# Reshaping a nanobody against chromosomal protein MC1

The starting design is a 122-residue nanobody modelled against chromosomal protein MC1. Every structure and binding outcome here comes from computation, not measurement.

Target sequence: MSEKKYFVLMENGKDTSTVYHNKQPRQAALKAANKGHKDIRLRERGTDKVHVFTGQRNQVPKPASAPAWLKGDTVWKANVSKVGIERL

Starting nanobody: QVQLVESGGGLVQAGASLRLSCAASGSSAFGIGDLVGWYRQAPGKQRELVAAIGADDSDINYADSVKGRFTISRDRAKNMVYLQMNSLKPEDTAVYYCNFDRLEGGRFVSSWGQGTQVTVSS

In silico complex, binder last:
Amino acid sequence: MSEKKYFVLMENGKDTSTVYHNKQPRQAALKAANKGHKDIRLRERGTDKVHVFTGQRNQVPKPASAPAWLKGDTVWKANVSKVGIERL
Amino acid sequence: QVQLVESGGGLVQAGASLRLSCAASGSSAFGIGDLVGWYRQAPGKQRELVAAIGADDSDINYADSVKGRFTISRDRAKNMVYLQMNSLKPEDTAVYYCNFDRLEGGRFVSSWGQGTQVTVSS
């Protein structure tokens, strides 16, 4: 029953036009990391609260569920690590 | 969830060309590690791979039967996947499906479009 919130992706201290709609900030951060963002700053819309994460991608073992045509023993997976919360 | 909508199918003569399009909805389509492909299924046959792109856009795989004739591409900015089909043959007749695979919880989860019919008459 958690309500979804709007998280505005920030760059260089400024809001961008990218807005994520998720129950938790980590979910939004994963979306940003999946797009290649490494310094992830998400402002809860309507507040000065900024969730800060780092994003990275790692190789993980290729699961048996992978399509047969996919070569190699690993696949890429985005991950995030929480840094903290900042107030503007 | 990613939604996929195919278009561009139709009835053509042997030797003709068609371009299939697949629109992926949502701003989160085509993230790191996401896999895209085109599959096809002819009546009475199992679904088979036609062409696929791995996580790296240069990692492209084609079925032997379509090499040199079909080209898969992806436009990450527009969330589109394309299949250019040249020199079409009657044996290319099938329903063509767009496919998207994303790693979730340690396993790939597949999304499929509704399919678009391609019919090639001699």

Residues are numbered sequentially along each chain, not by an antibody scheme. In the nanobody's first binding loop, CDR1, Ala29 and Ile32 hydrogen-bond through their backbones to Lys35 and Asn34 on a target helix. Nanobody Leu35, Tyr39, Leu49 and Ala52 gather around target Trp69. In CDR3, Leu103 rests against target Pro63 and Lys77, while Phe108 covers target Pro63, Ser65, Ala66 and Val75.

Each candidate is built on the incumbent, the best design so far.

## Phe30Leu, Ala55Pro and Ser110Asp

The predicted effect of Phe30Leu, Ala55Pro and Ser110Asp on binding is strongly unfavorable. Beforehand, Phe30 only grazes target Lys35, Ala55 grazes target Trp76, and Ser110 has no consistent partner. The candidate cannot be placed reliably on the target, so contacts cannot identify a culprit.

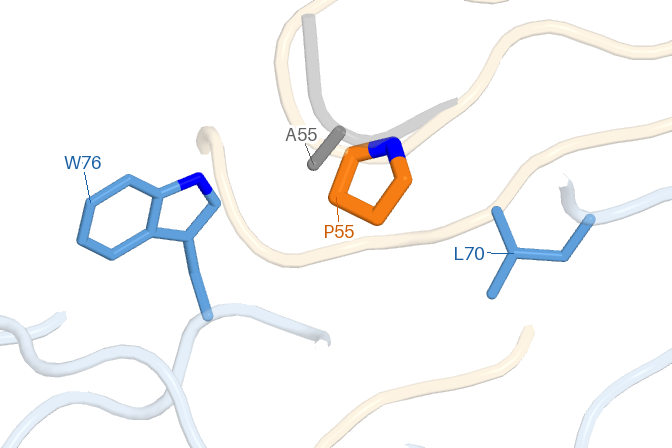
Ala55Pro is overlaid on the earlier pose near target Leu70 and Trp76, with the old side chain gray, the new one orange and target residues blue. These views use one predicted model apiece and draw its polar contacts as dashes; only those that persist from model to model count as bonds in the text.

## Asn61Tyr

The Asn61Tyr variant is expected to bind about as strongly as the incumbent. In CDR2, asparagine skims target Trp69 and Lys71, whereas tyrosine lies against Trp69. The added packing brings no clear benefit, and Asn61 stays.

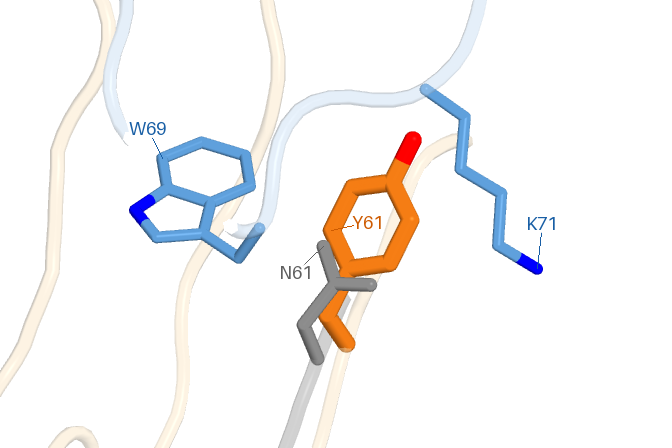
Asn61Tyr is shown with target Trp69 and Lys71.

## Ser27Arg, Gly54Leu and Phe108Leu

Grafting Ser27Arg, Gly54Leu and Phe108Leu onto the incumbent greatly loosens its predicted grip. Ser27 has no stable contact and Gly54 only brushes target Trp69, but Phe108 covers a broad patch. Losing that ring or crowding position 54 could be costly, though no trustworthy pose emerges to settle the matter.

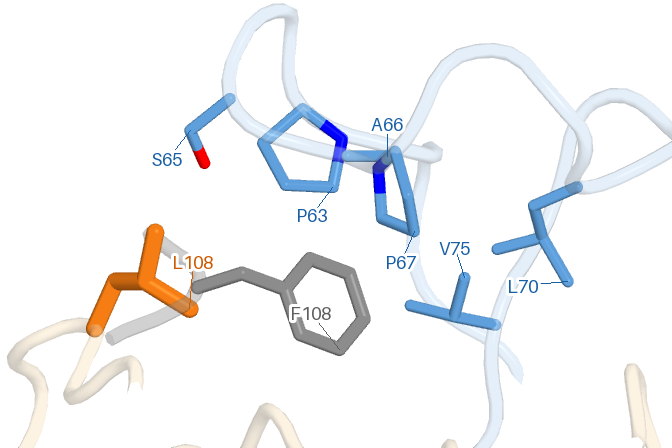
Phe108Leu is overlaid on the earlier pose beside target Pro63, Ser65, Ala66, Pro67, Leu70 and Val75.

## Arg107Lys

In terms of predicted binding, Arg107Lys is neither a gain nor a loss. Both side chains are positive and make only glancing contact with target Pro63 and Ser65. The starting design remains the incumbent.

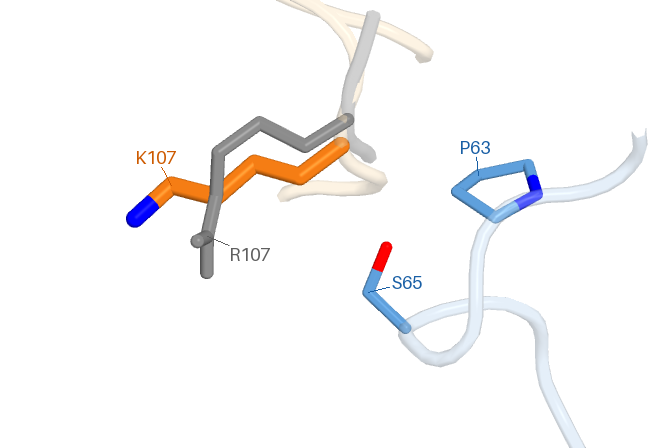
Arg107Lys appears with target Pro63 and Ser65.

## Gly33Thr

Gly33Thr is predicted to improve binding. This CDR1 glycine hardly reaches target Trp76, while threonine packs against target Trp76 and Lys77 and hydrogen-bonds to target Asn34. Its methyl and hydroxyl groups seem to suit this partly polar site, outweighing lost contacts between nanobody Leu35 and target Leu70, and nanobody Leu103 and target Pro63. Thr33 is carried forward.

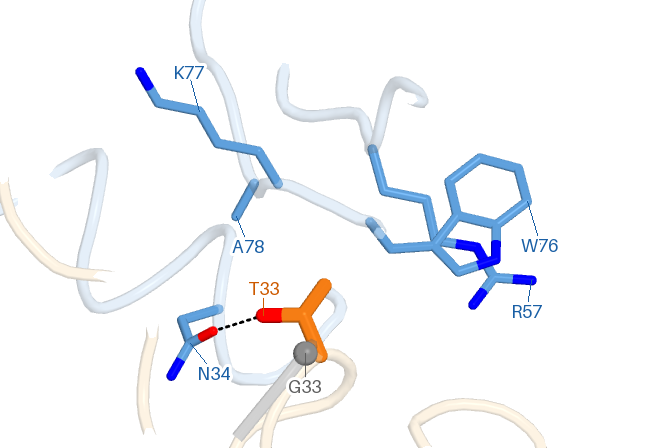
Gly33Thr is shown among target Asn34, Arg57, Trp76, Lys77 and Ala78.

## Ser28Gly, Leu35Tyr and Gly106Ala

With Ser28Gly, Leu35Tyr and Gly106Ala, computed binding comes out stronger. Position 28, previously unengaged, gains a backbone hydrogen bond to target Asn34. Leu35 lies against target Pro67 and Trp69; tyrosine instead meets Trp69 and Leu70 and hydrogen-bonds to the target's Trp76 backbone. Position 106 stays peripheral.

Nearby, nanobody Ile32 and Thr33 gain backbone hydrogen bonds, although Tyr39 loses its bond to target Trp69. A better-seated CDR1 may explain the gain, but no single substitution can claim it. All three are kept.

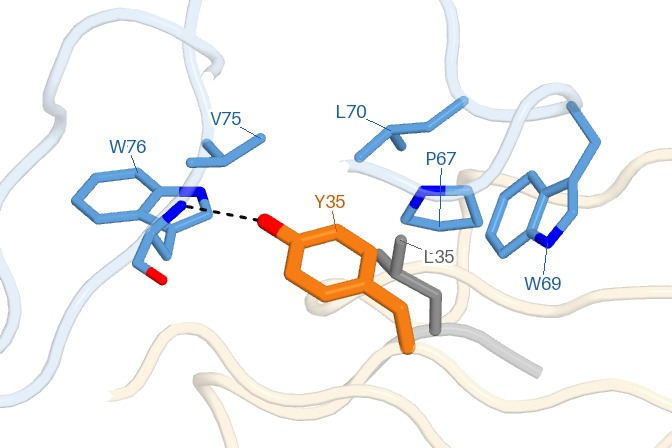
Leu35Tyr appears with target Pro67, Trp69, Leu70, Val75 and Trp76.

## Asp101Leu

For Asp101Leu, the computed verdict on binding is neutral. Either CDR3 side chain rests on target Pro67. Nanobody Tyr39 and Arg102 gain hydrogen bonds while Thr33 and Phe108 lose backbone ones, suggesting an even trade. Asp101 stays.

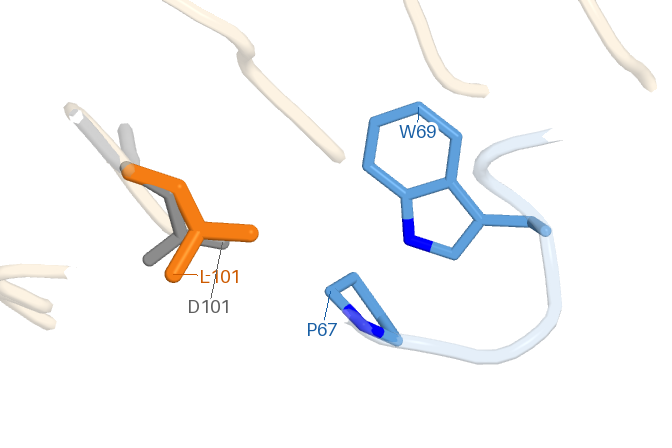
Asp101Leu is shown with target Pro67 and Trp69.

## Ile32Gln, Asp56Ala and Asp101Ile

The variant carrying Ile32Gln, Asp56Ala and Asp101Ile is expected to bind less strongly. Gln32 keeps most of isoleucine's contacts and adds hydrogen bonds to target Ala33 and Asn34, and Ile101 still meets target Pro67. Ala56, however, gives up aspartate's salt bridge to target Arg57. That is a plausible cause, though not an isolated one, and the candidate is dropped.

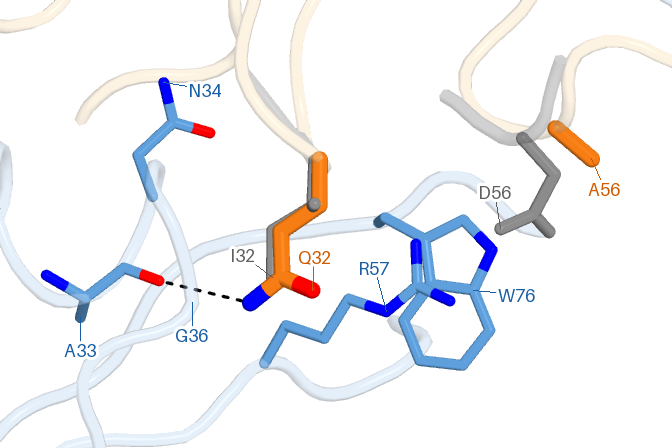
Ile32Gln and Asp56Ala appear with target Ala33, Asn34, Gly36, Arg57 and Trp76.

## Ser27Arg

Adding Ser27Arg to the incumbent leaves its modelled grip essentially unchanged. Ser27 now sits against target Tyr20, and arginine does the same. The extra length and charge find no new partner, and serine stays.

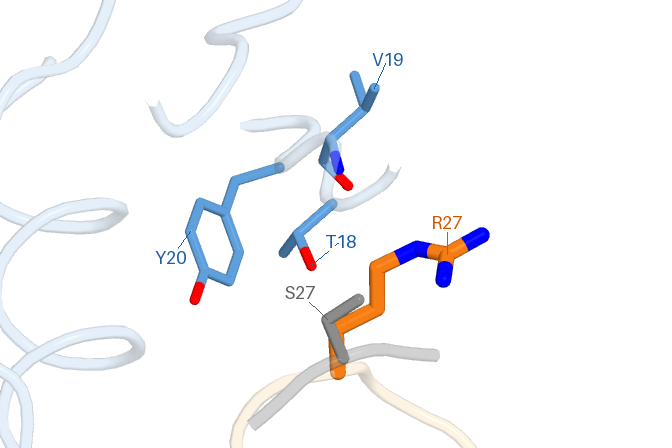
Ser27Arg is shown beside target Thr18, Val19 and Tyr20.

## Gly31Arg, Asp101Tyr and Leu103Val

In predicted binding, combining Gly31Arg, Asp101Tyr and Leu103Val is a large step backward. Arg31 presses on target Asn34, which glycine only brushes. Tyr101 extends from target Pro67 to Ala66, and position 103 swaps target Lys77 for Val75. Nanobody Ala29, Ile32 and Thr33 all lose backbone hydrogen bonds, so a disturbed CDR1 may outweigh the contacts gained elsewhere. None of the substitutions is kept.

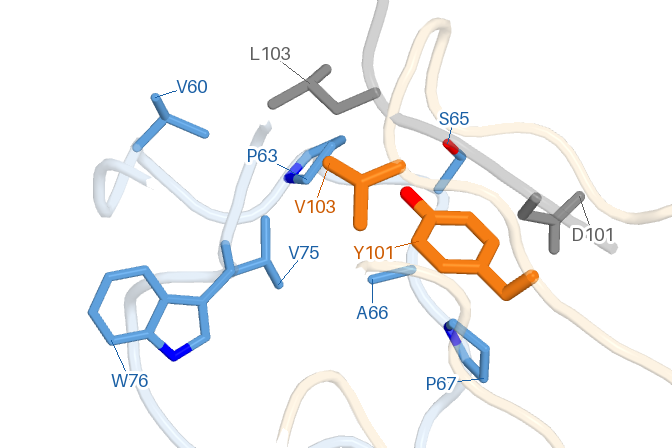
Leu103Val and Asp101Tyr appear with target Val60, Pro63, Ser65, Ala66, Pro67, Val75 and Trp76.

## Thr33Asp

Thr33Asp is predicted to impair binding severely. Threonine hydrogen-bonds to target Asn34 and nestles among target Arg57, Trp76, Lys77 and Ala78. Aspartate retains only a faint touch on Asn34, and nanobody Ile32, Asp34 and Tyr35 lose hydrogen bonds too. Despite the positive residues nearby, burying a carboxylate here is probably too costly. Thr33 stays.

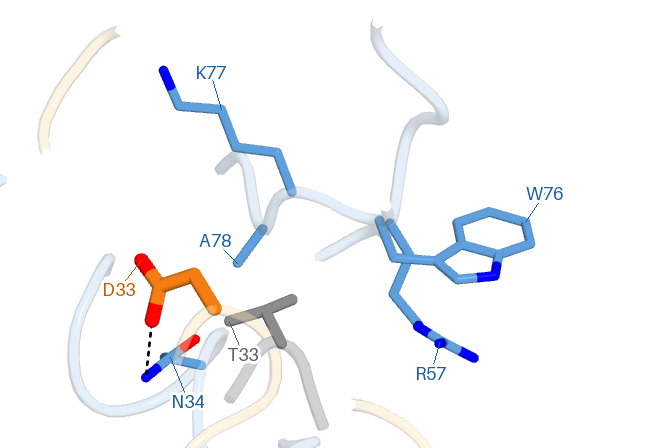
Thr33Asp is shown with target Asn34, Arg57, Trp76, Lys77 and Ala78.

## Asp101Ile

With Asp101Ile, computed binding comes out about equal to the incumbent's. Isoleucine keeps the contact with target Pro67. Gains at nanobody Tyr39 and Leu103 appear to offset Phe108 letting go of target Ser65 and Pro67, and the incumbent stands.

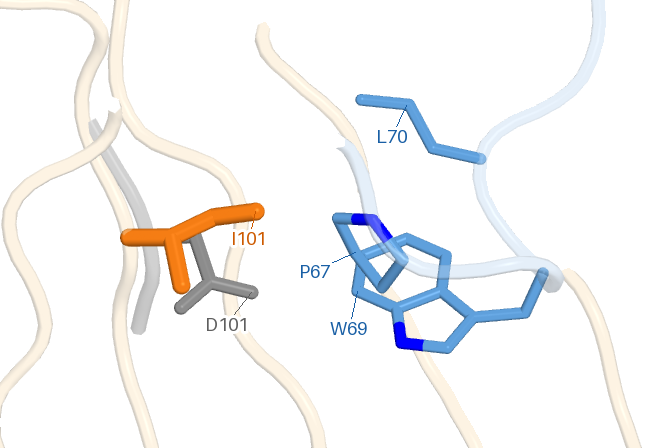
Asp101Ile appears with target Pro67, Trp69 and Leu70.

## Thr33Gly, Ala52Ile and Ile53Tyr

The binding prediction for Thr33Gly, Ala52Ile and Ile53Tyr is unfavorable. Position 52 still leans on target Trp69, and position 53 still scarcely reaches it. Gly33 loses threonine's hydrogen bonds and packing, while nanobody Ile32 takes over contact with target Trp76, Lys77 and Ala78. Given threonine's earlier benefit, its removal is the likeliest cause, though the other substitutions may contribute. The candidate is set aside.

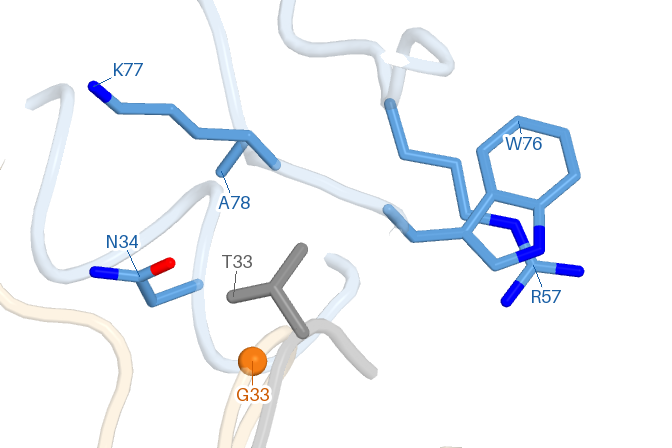
Thr33Gly is shown among target Asn34, Arg57, Trp76, Lys77 and Ala78.

## Phe108Trp

The Phe108Trp variant is expected to bind about as well as the incumbent. The larger ring covers the same patch and reaches target Leu70, but the residue's backbone hydrogen bond to target Ser65 disappears. These changes may cancel, and Phe108 stays.

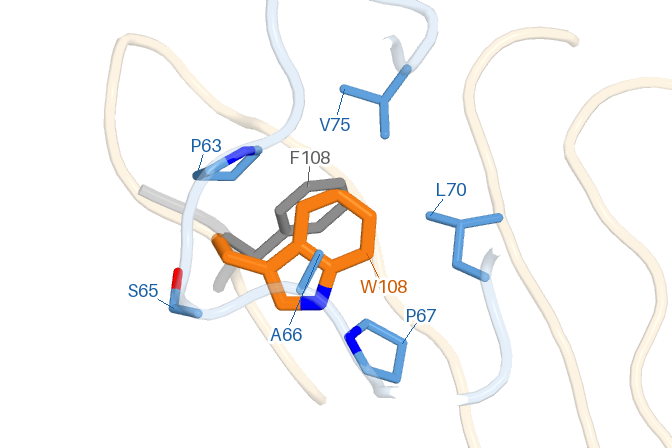
Phe108Trp appears with target Pro63, Ser65, Ala66, Pro67, Leu70 and Val75.

## Gly31Leu

Grafting Gly31Leu onto the incumbent loosens its predicted grip. Leucine packs against target Asn34 and Lys35, which glycine only skims. However, nanobody Thr33 loses its hydrogen bonds to target Asn34, and Ile32 its backbone bond to target Arg57. Bulk here seems to unsettle the neighbors, echoing the Arg31 candidate, and glycine is retained.

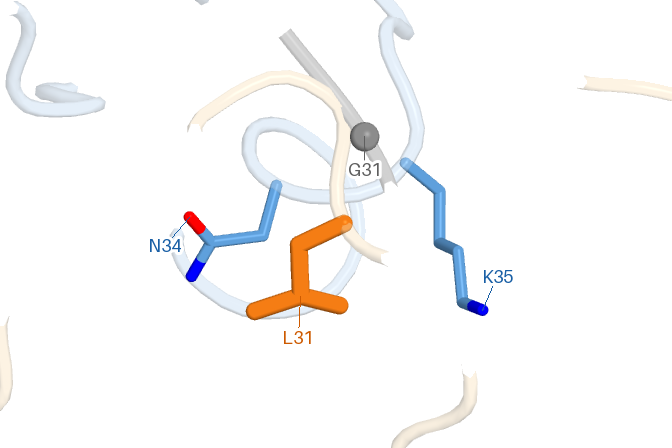
Gly31Leu is shown beside target Asn34 and Lys35.

## Ala55Pro

In terms of predicted binding, Ala55Pro is an improvement. Both residues sit against target Trp76. Elsewhere, nanobody Leu103 regains target Pro63, and nanobody Arg76 loses a backbone hydrogen bond to target Lys35. These contacts do not clearly explain the gain, although proline may stiffen CDR2 or fit the indole ring more closely.

Pro55 is kept. Its earlier poor showing alongside Phe30Leu and Ser110Asp may reflect those companions or the different background.

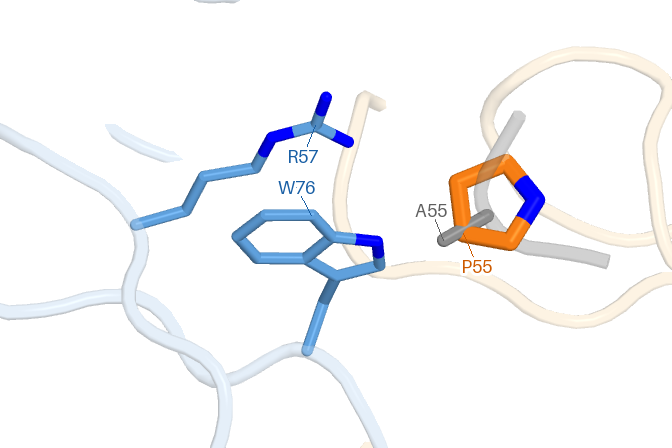
Ala55Pro appears with target Arg57 and Trp76.

## The resulting design

The best design carries Ser28Gly, Gly33Thr, Leu35Tyr, Ala55Pro and Gly106Ala. It is predicted to bind far better than the start, with a confidently modelled interface.

Final nanobody: QVQLVESGGGLVQAGASLRLSCAASGSGAFGITDYVGWYRQAPGKQRELVAAIGPDDSDINYADSVKGRFTISRDRAKNMVYLQMNSLKPEDTAVYYCNFDRLEGARFVSSWGQGTQVTVSS

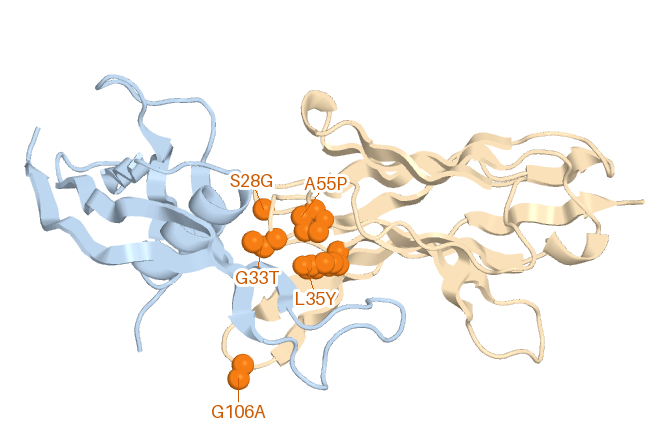
The final complex shows the target in pale blue and the nanobody in pale orange, with side chains that differ from the start as orange spheres.

## What MC1 wants from a binder

The predictions favor a CDR1 whose backbone can hydrogen-bond to target Asn34, Lys35 and Arg57. That goes with glycine at nanobody position 31, Ile32 packed alongside, and a small, neutral threonine at 33 that both bonds and packs. Tyr35 offers a ring to target Trp69 and Leu70 and a hydrogen bond to Trp76, although it is never tested alone.

In CDR2, the models favor proline at 55 against target Trp76, and probably an acidic residue at 56 opposite target Arg57. Nanobody Leu49 and Ala52 supply nonpolar contact with target Trp69. In CDR3, Leu103 and an aromatic residue at 108 cover the surface around target Pro63.

The predictions argue against bulk at nanobody position 31 and against aspartate or glycine at 33. Larger or greasier side chains at 27, 61, 101 and 108 bring no clear gain, and extra contact appears to be a poor trade when it disrupts CDR1's hydrogen-bond network.